# A minibinder against a Bacillota lipoprotein

The target was a lipoprotein from Bacillota, or possibly one domain of it: MALVVLVGLYGCAQQQEPGPQKNTGWTEVAIDTGKAKLLQEEVDNGHRPGLLDPHQVIYEFLEGQLKISGSEVQEIKEVDEKVKGLPEGKVIQVTLHDGKVLQLSLVQPVRKGPTGIWQVEGYRFLK

The starting binder was a helical protein of 68 residues: SKEEMLEILREVARIFEVEGDEEKASDLFYQNFLDYSKIKDYFVLYVRGRDPEALEKAFEEVEKEFGN

Folding the sequences together gives this model.
């Protein structure tokens, strides 16, 4: 297990498969509470308003973390699904033009409501 | 091209204002404008604030970004 030796360097194995997984298939995305508070302060000061829009957060996560371009997306919709082990949040289903399907779980980690920023806390491929 | 991007932004606004479908409007917007920070910021202000001046600014930024 060479990557266990590299635990200090990384992080990718942890982020890709954080701990023992339930049979749900969800991958948790670590939320840095300190960074989230700083981002919330930026937004409160009139900067980066896109963090208030869950649609922008979804598309940014797809491209930045999952390397899925917005042009690959056929549909994004909220689904009525709750995931034990992930805090209360929105579950968003993403359908791609090639037929792949994934879900994201979004939360507001600092403040709830229309002034709170959104972040992705987990995802899974249903395919 | 500028003309295509302007037409897309007009369709985004039509979906939002006439059909009343914010989710569909946002999807069309982000599928085409994700990489354009100023355009995105004005779109967010338009949709969340219902601010018609923000929409006008978004159109102006498309003109700048894709203009000659």
């Amino acid at each position: 297990m060479a990557l266990v030796v590299l635990v200090g360097l990384y992080g990718c194995a942890q982020q890709q498969e954080p701990g023992p997984q339930k049979n749900t298939g969800w991958t948790e995305v670590a939320i840095d509470t300190g960074k989230a508070k700083l981002l919330q302060e930026e937004v409160d000061n009139g900067h980066r308003p896109g963090l208030l829009d869950p649609h922008q957060v979804i598309y940014e996560f797809l491209e930045g973390q999952l390397k899925i371009s917005g042009s690959e997306v056929q549909e994004i919709k909220e689904v009525d699904e709750k995931v034990k082990g992930l805090p209360e949040g929105k579950v968003i289903q993403v359908t791609l033009h090639d037929g792949k399907v994934l879900q994201l779980s979004l939360v507001q980690p600092v403040r709830k409501g229309p002034t709170g920023i959104w972040q992705v806390e987990g995802y899974r491929f249903l395919k | 091209s500028k003309e295509e991007m302007l037409e897309i932004l007009r369709e985004v606004a039509r979906i939002f204002e006439v059909e009343g479908d914010e989710e569909k409007a946002s999807d069309l917007f982000y599928q085409n404008f994700l990489d354009y920070s100023k355009i995105k910021d004005y779109f967010v202000l338009y949709v969340r604030g219902r601010d018609p001046e923000a929409l006008e600014k978004a159109f102006e930024e498309v003109e700048k970004e894709f203009g000659n």

The site was largely helical. At its centre, target His55, Gln56 and Tyr59 faced the binder's second helix, among the acidic target residues Asp53, Glu60 and Glu63. The binder's third helix reached a less polar patch formed by target Pro49 and Leu52.

Each variant was made from, and compared with, the best design up to that point, called the parent sequence. All structures and binding changes were computed, and none was confirmed by measurement.

## Around target Tyr59 and Leu52

The first variant combined Tyr30Trp, Asp41Asn and Arg48Lys. Binder Tyr30, on the second helix, had lain against target His55 and Tyr59 and hydrogen-bonded to Asp53 and Gln56. On the third helix, Asp41 had touched target Pro49, and Arg48 had bonded to the backbone of target Leu52 and Pro114. By the model's reckoning, this was a far weaker binder than the parent sequence. It could not be placed reliably on the target, and any of the substitutions might have been responsible.

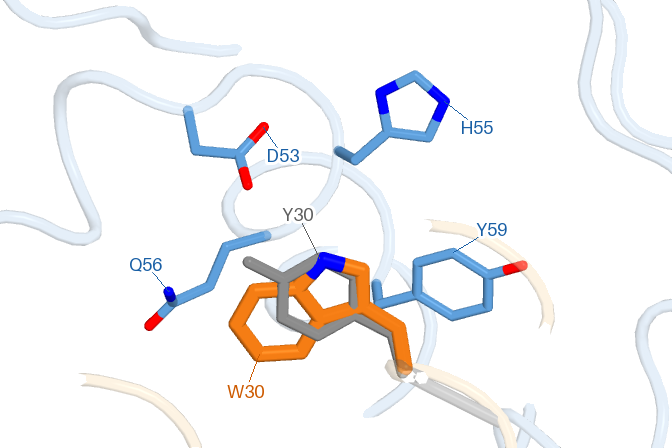
Tyr30Trp overlaid on the parent pose, with the old side chain gray, the new one orange, and target Asp53, His55, Gln56 and Tyr59 blue. The close-ups each come from a single predicted structure, whose polar contacts are dashed; the description keeps to bonds found in a majority of the models.

Leu34Arg and Asp41Trp replaced a loop leucine that had rested on target Tyr59, Glu60 and Glu63, and the aspartate beside target Pro49. Together they pushed predicted binding sharply downward, leaving no dependable structure of the complex. Despite the nearby acids, arginine may have fitted less well than leucine, or tryptophan may have been too bulky.

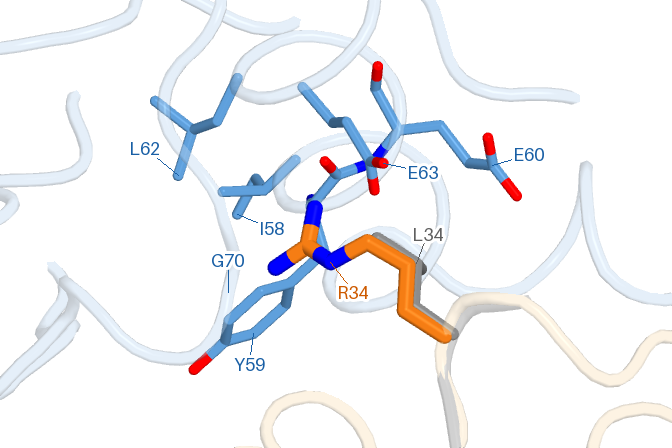
Leu34Arg overlaid on the parent pose, near target Tyr59, Glu60 and Glu63.

Arg48Trp alone replaced the arginine that had lain along target Leu52 and bonded to its backbone and that of Pro114. It yielded a binder expected to grip the target less firmly. Tryptophan only grazed target Asp53, which suggested that a rigid ring could not stand in for arginine's long stem and hydrogen-bonding tip.

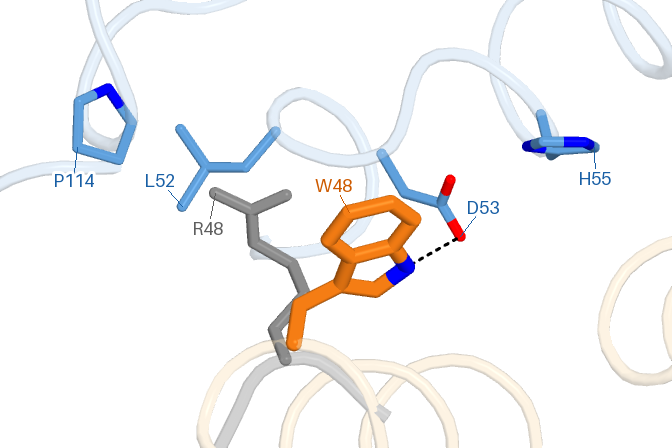
Arg48Trp beside target Leu52, Asp53, His55 and Pro114.

Gln31Lys was paired with Leu45Tyr. Binder Gln31, on the second helix, had hydrogen-bonded to target Tyr59 and touched Gly70, while Leu45, on the third, had no consistent partner. The variant was predicted to bind about as tightly as the parent sequence and was not kept. Lys31 met target Tyr59 and bonded to the Val73 backbone, and Tyr45 settled against target Pro49. Gains and losses apparently balanced.

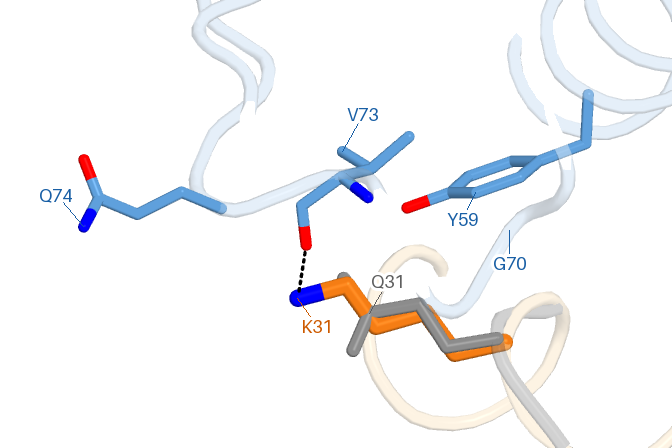
Gln31Lys with target Tyr59, Gly70, Val73 and Gln74.

## The third helix and target Glu60

Asp21Asn, Asp27Asn and Lys40Glu altered three charges. Binder Asp21 lay in a loop without lasting target contact, Asp27 had hydrogen-bonded to target Tyr59, and Lys40 had crossed target Gln56 to form a salt bridge with Glu60. In the model, these made for a much worse binder with no well-defined placement. Repulsion between the new glutamate and target Glu60 was a plausible cause, though not an isolated one.

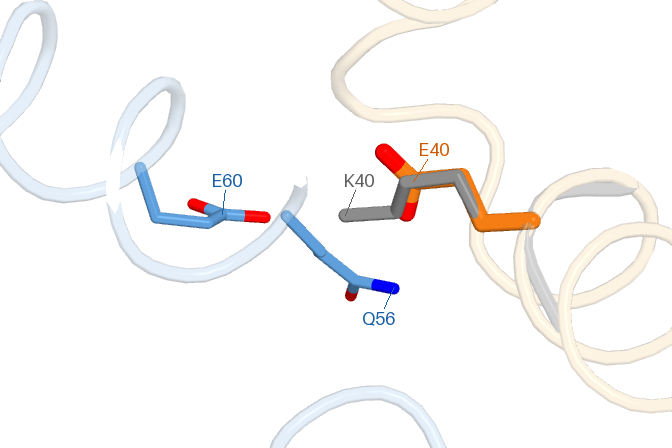
Lys40Glu overlaid on the parent pose, with target Gln56 and Glu60.

Asp41Ala and Arg48Lys changed the binder's contact with target Pro49 and its link to the backbone of target Leu52 and Pro114. The calculation rated this a far weaker binder and gave no trustworthy contacts. Lysine kept the positive charge, so arginine's reach and hydrogen bonding may have mattered, although the loss of Asp41 could equally have been the cause.

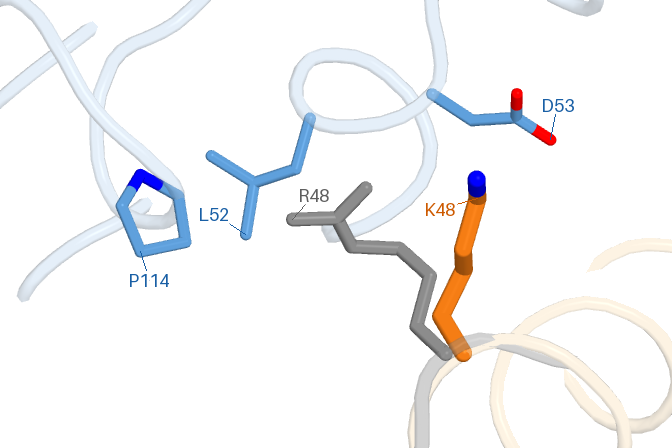
Arg48Lys near target Leu52, Asp53 and Pro114.

Lys40Leu changed only the binder residue that had touched target Gln56 and paired with Glu60. It drove computed binding steeply downward, and the binder's position became uncertain. Leucine offered hydrocarbon but no charge, so the salt bridge was probably an important anchor.

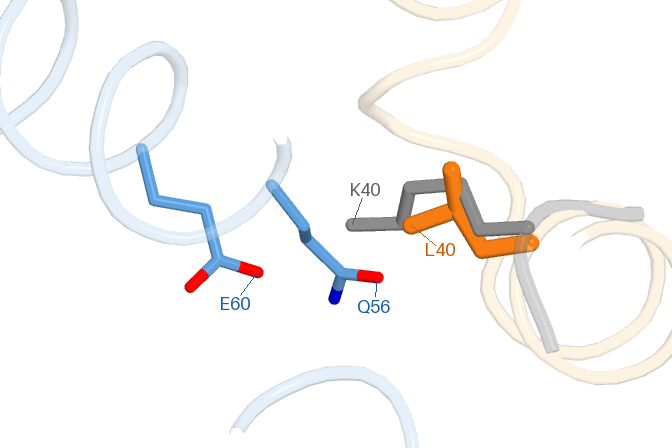
Lys40Leu facing target Gln56 and Glu60.

## The second helix across target His55 and Tyr59

Asp27Ile and Lys40Arg replaced the binder's partners for target Tyr59 and Glu60, respectively. The resulting binder was predicted to hold the target less firmly. Arg40 preserved the salt bridge, while Ile27 lay against target Glu75 instead of bonding to Tyr59. Among other shifts, binder Gln31 lost its bond to target Tyr59, and binder Glu22 approached the like-charged target Asp53. That repulsion may have contributed, but neither substitution could be singled out.

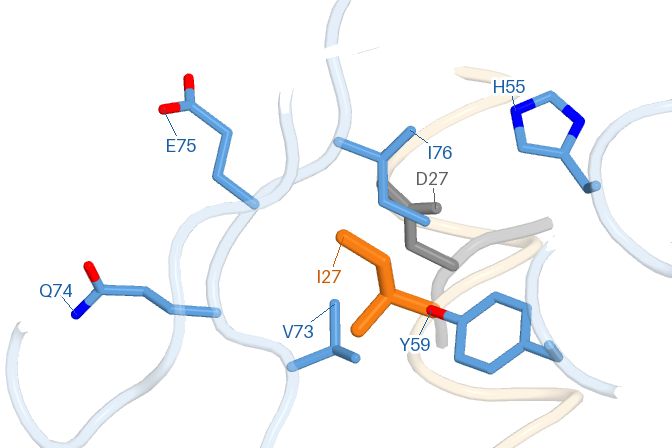
Asp27Ile among target His55, Tyr59, Val73 and Glu75.

Ser26Lys and Asp27Leu altered neighbours on the second helix, where serine had touched target His55 and aspartate had bonded to target Tyr59. This variant was predicted to bind more tightly and became the parent sequence. Lys26 kept the His55 contact and formed a salt bridge with target Asp53, while Leu27 brushed target Tyr59, Val73 and Gln74.

Binder Leu45 also gained contact with target Pro49, and binder Glu23, Tyr30 and Gln31 each gave up an interaction. The preceding variant had shown those same shifts, so the new salt bridge or the leucine seemed a likelier source of the gain.

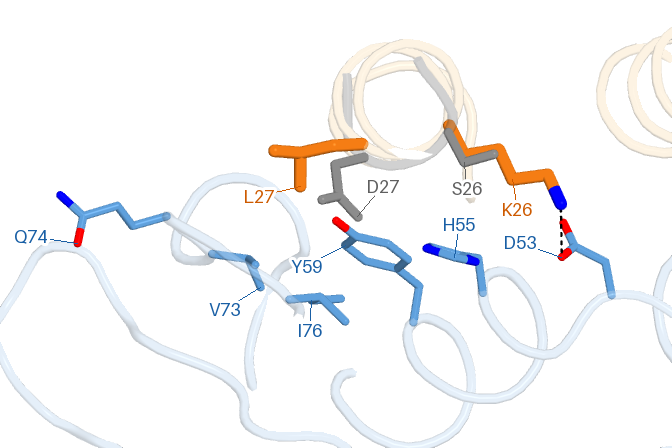
Ser26Lys and Asp27Leu with target Asp53, His55, Tyr59 and Val73.

Tyr30Gln and Leu34Trp exchanged the central tyrosine, bonded to target Asp53 and Gln56, and the leucine lying on target Tyr59 and Glu63. Against the target, they made for a far poorer predicted binder, without a credible bound arrangement. Removing a ring from the centre or crowding one into the loop could have spoiled the fit.

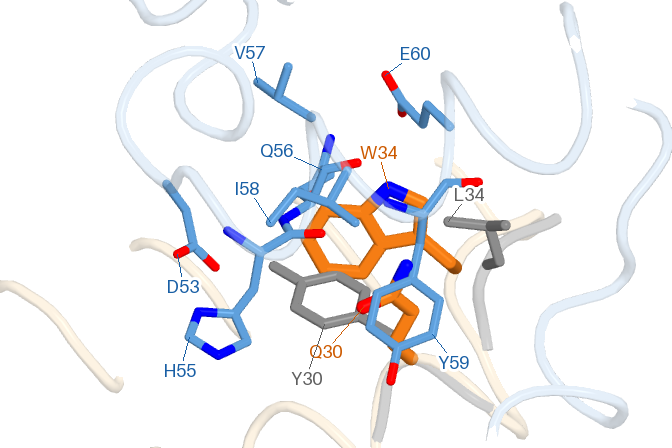
Tyr30Gln and Leu34Trp overlaid on the parent pose, by target Asp53, His55, Gln56, Tyr59 and Glu60.

Gln31Met replaced a glutamine that now touched target Gly70 and hydrogen-bonded to the Val73 backbone. The model judged the variant a much weaker binder and could not settle on its placement. Since methionine is similar in length but lacks the amide, the position appeared to need a polar tip.

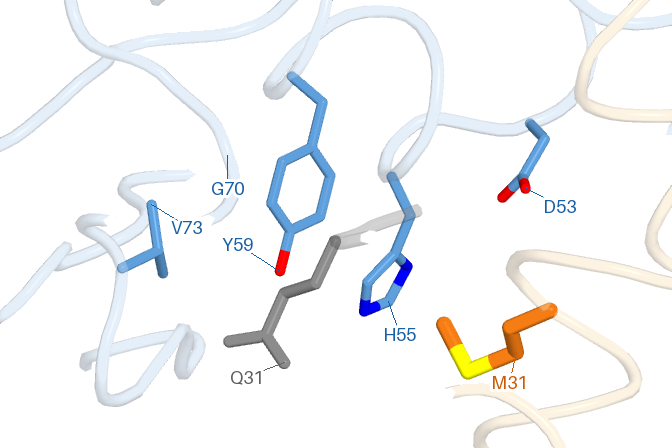
Gln31Met overlaid on the parent pose, near target Tyr59, Gly70 and Val73.

Glu23Ser shortened a second-helix residue that had only skimmed target His55. It moved predicted binding upward and was carried into the parent sequence. Ser23 made only glancing contact with target His55 and Ile76, so the contacts did not explain the gain. Removing a negative charge near an acidic surface may have helped.

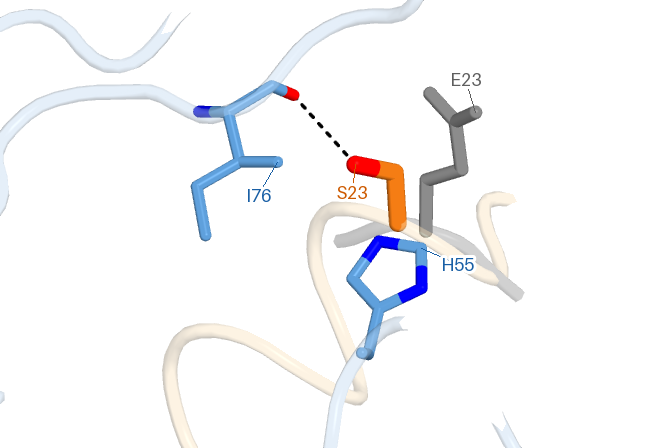
Glu23Ser beside target His55 and Ile76.

Leu27Gln came with Tyr30Ile. In this parent sequence, Leu27 had settled onto target Tyr59 and Val73, and Tyr30 still bonded to target Asp53 and Gln56. The pair yielded a binder expected to grip far less firmly, and no reliable complex emerged. Glutamine made a hydrophobic contact polar, and isoleucine lacked both ring and hydroxyl; either could have been costly.

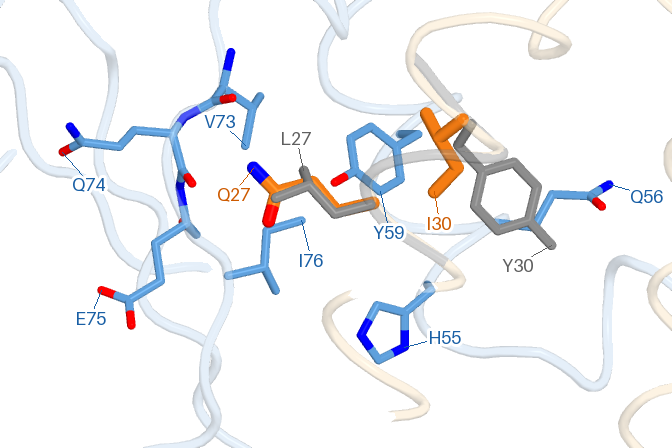
Leu27Gln and Tyr30Ile overlaid on the parent pose, with target His55, Gln56, Tyr59 and Val73.

Leu27Glu and Asp41Thr changed the same leucine, against target Tyr59 and Val73, and the aspartate at target Pro49. The variant was computed to bind much less tightly, with its contacts left unresolved. A carboxylate probably suited the leucine's nonpolar surroundings poorly, though threonine may have shared the blame.

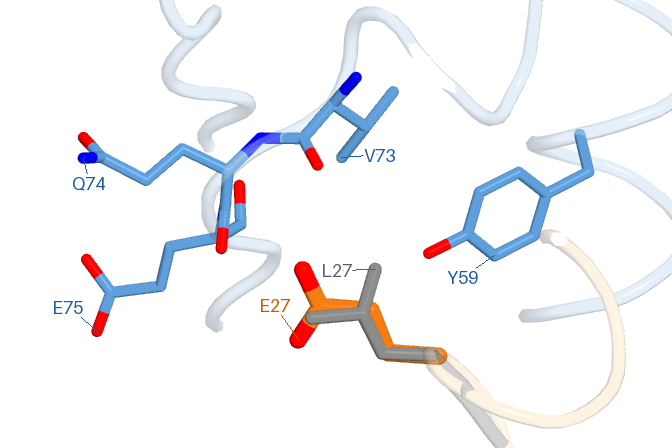
Leu27Glu overlaid on the parent pose, by target Tyr59, Val73, Gln74 and Glu75.

Ser23Trp, Tyr30Leu and Arg48Met replaced the serine near target His55 and Ile76, the tyrosine bonded to target Asp53 and Gln56, and the arginine bonded to the target's Pro114 backbone. They made for a far worse binder in the prediction, with no clear seat on the target. Added hydrophobicity apparently could not replace specific hydrogen bonds and shape.

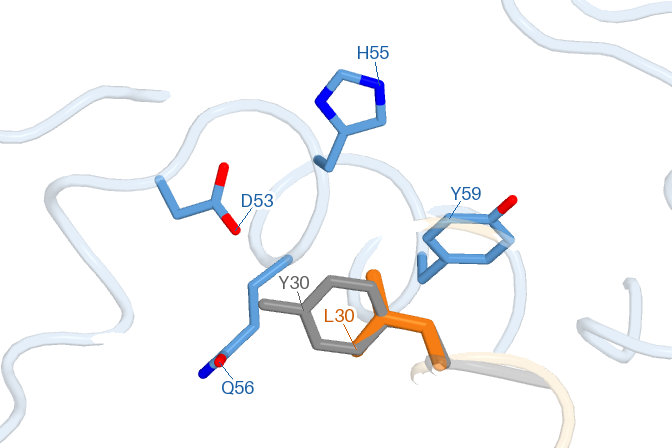
Tyr30Leu overlaid on the parent pose, with target Asp53, His55, Gln56 and Tyr59.

## From target Pro49 to Glu63

Asp35Leu, Asp41Glu and Leu45Val were made together. Binder Asp35, in the loop, had sat near the like charge of target Glu63, and the other two residues had touched target Pro49. By the model's estimate, this was a far weaker binder. Leu35 found no stable partner, Glu41 stayed on Pro49, and Val45 scarcely reached it. Binder Leu27 also lost target Tyr59 and Val73, and binder Val44 lost target Asp53. Looser packing seemingly outweighed any relief of repulsion.

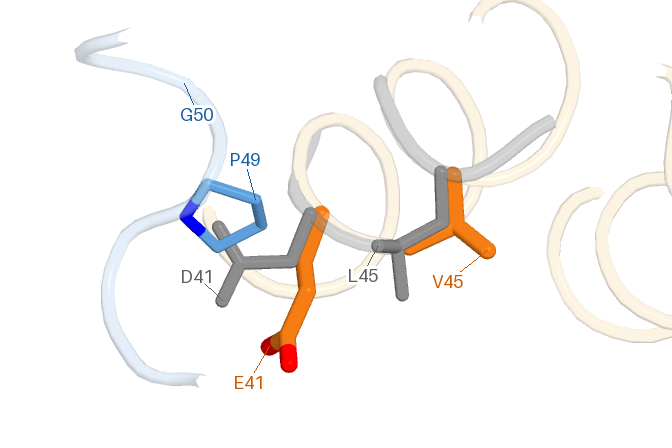
Asp41Glu and Leu45Val beside target Pro49 and Gly50.

Tyr30Phe, Lys40Arg and Arg48His altered the binder's polar links to target Asp53 and Gln56, to Glu60, and to Pro114, respectively. They sent modelled binding sharply downward. Phe30 kept the ring contacts without the hydrogen bonds, and Arg40 kept the salt bridge. His48 remained on target Leu52 but bonded to Asp53 in place of Pro114. Binder Leu27 and Leu34 lost some packing, and binder Glu22 neared target Asp53. The missing hydroxyl and backbone bond were likely contributors, though their effects could not be separated.

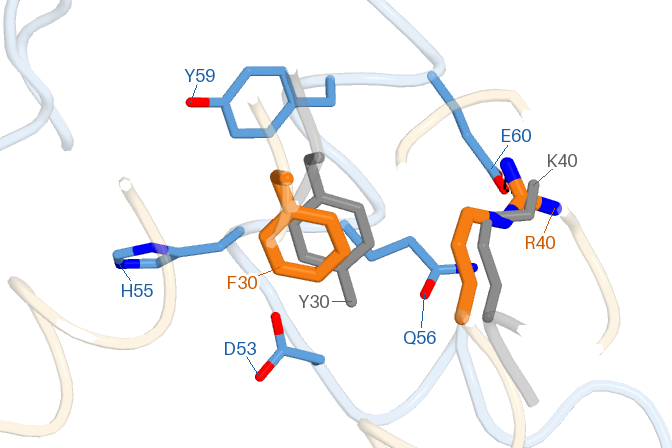
Tyr30Phe and Lys40Arg with target Asp53, His55, Gln56, Tyr59 and Glu60.

Gln31Lys, Asp35Gly and Leu45Tyr replaced the glutamine bonded to the target's Val73 backbone, the aspartate near target Glu63, and the leucine on target Pro49. They yielded a binder predicted to grip more firmly, and all were kept. Lys31 lay against target Gly70 and Ser71, and Gly35 removed the like charge without making a lasting contact. Tyr45 covered target Pro49 and hydrogen-bonded to the backbone of target Gly46. Because Gln31Lys and Leu45Tyr had together been neutral earlier, the gain may have come from the glycine or from the changed second helix.

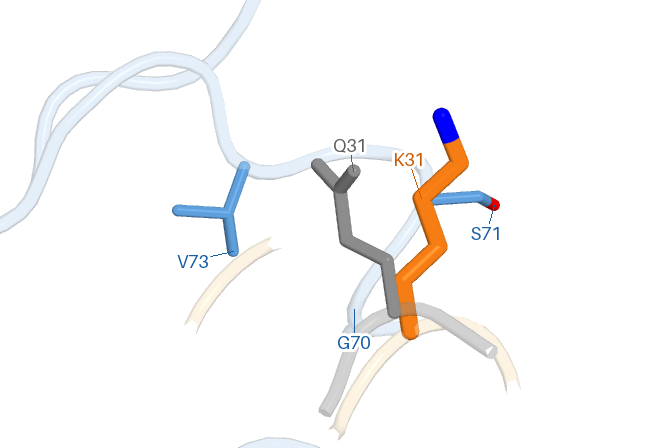
Gln31Lys next to target Gly70, Ser71 and Val73.

## The interface as a whole

The best design carried Glu23Ser, Ser26Lys, Asp27Leu, Gln31Lys, Asp35Gly and Leu45Tyr. It was predicted to bind far better than the starting binder, through a confidently modelled interface in which Ser23 now hydrogen-bonded to the backbone of target Ile76.

Its sequence was: SKEEMLEILREVARIFEVEGDESKAKLLFYKNFLGYSKIKDYFVYYVRGRDPEALEKAFEEVEKEFGN

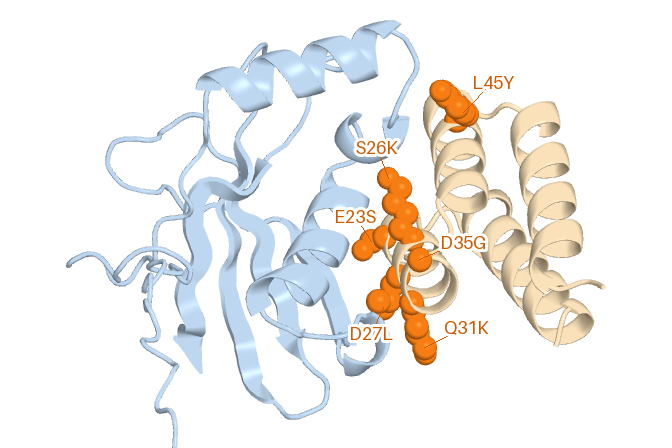
The final complex, with the target pale blue, the binder pale orange, and side chains that differ from the start as orange spheres.

The predictions favored a binder with a central tyrosine at position 30, its ring against target His55, Gln56 and Tyr59 and its hydroxyl available to Asp53. Around it they favored lysines at 26 and 40 for target Asp53 and Glu60, leucines at 27 and 34 against target Tyr59, and arginine at 48 for target Leu52 and the Pro114 backbone. At the edges they preferred a small serine at 23, a polar-tipped side chain at 31, glycine at 35, and Asp41, Val44 and Tyr45 over target Pro49.

Single substitutions supported the choices at binder positions 23, 31, 40 and 48, while the rest depended on combined changes or modelled contacts. The predictions argued most directly against hydrophobic replacements at 31, 40 and 48, and more tentatively against acids facing the target's acidic residues. Every variant that replaced binder Tyr30, Leu34 or Asp41 was also predicted to bind far worse, although none of those positions was changed alone.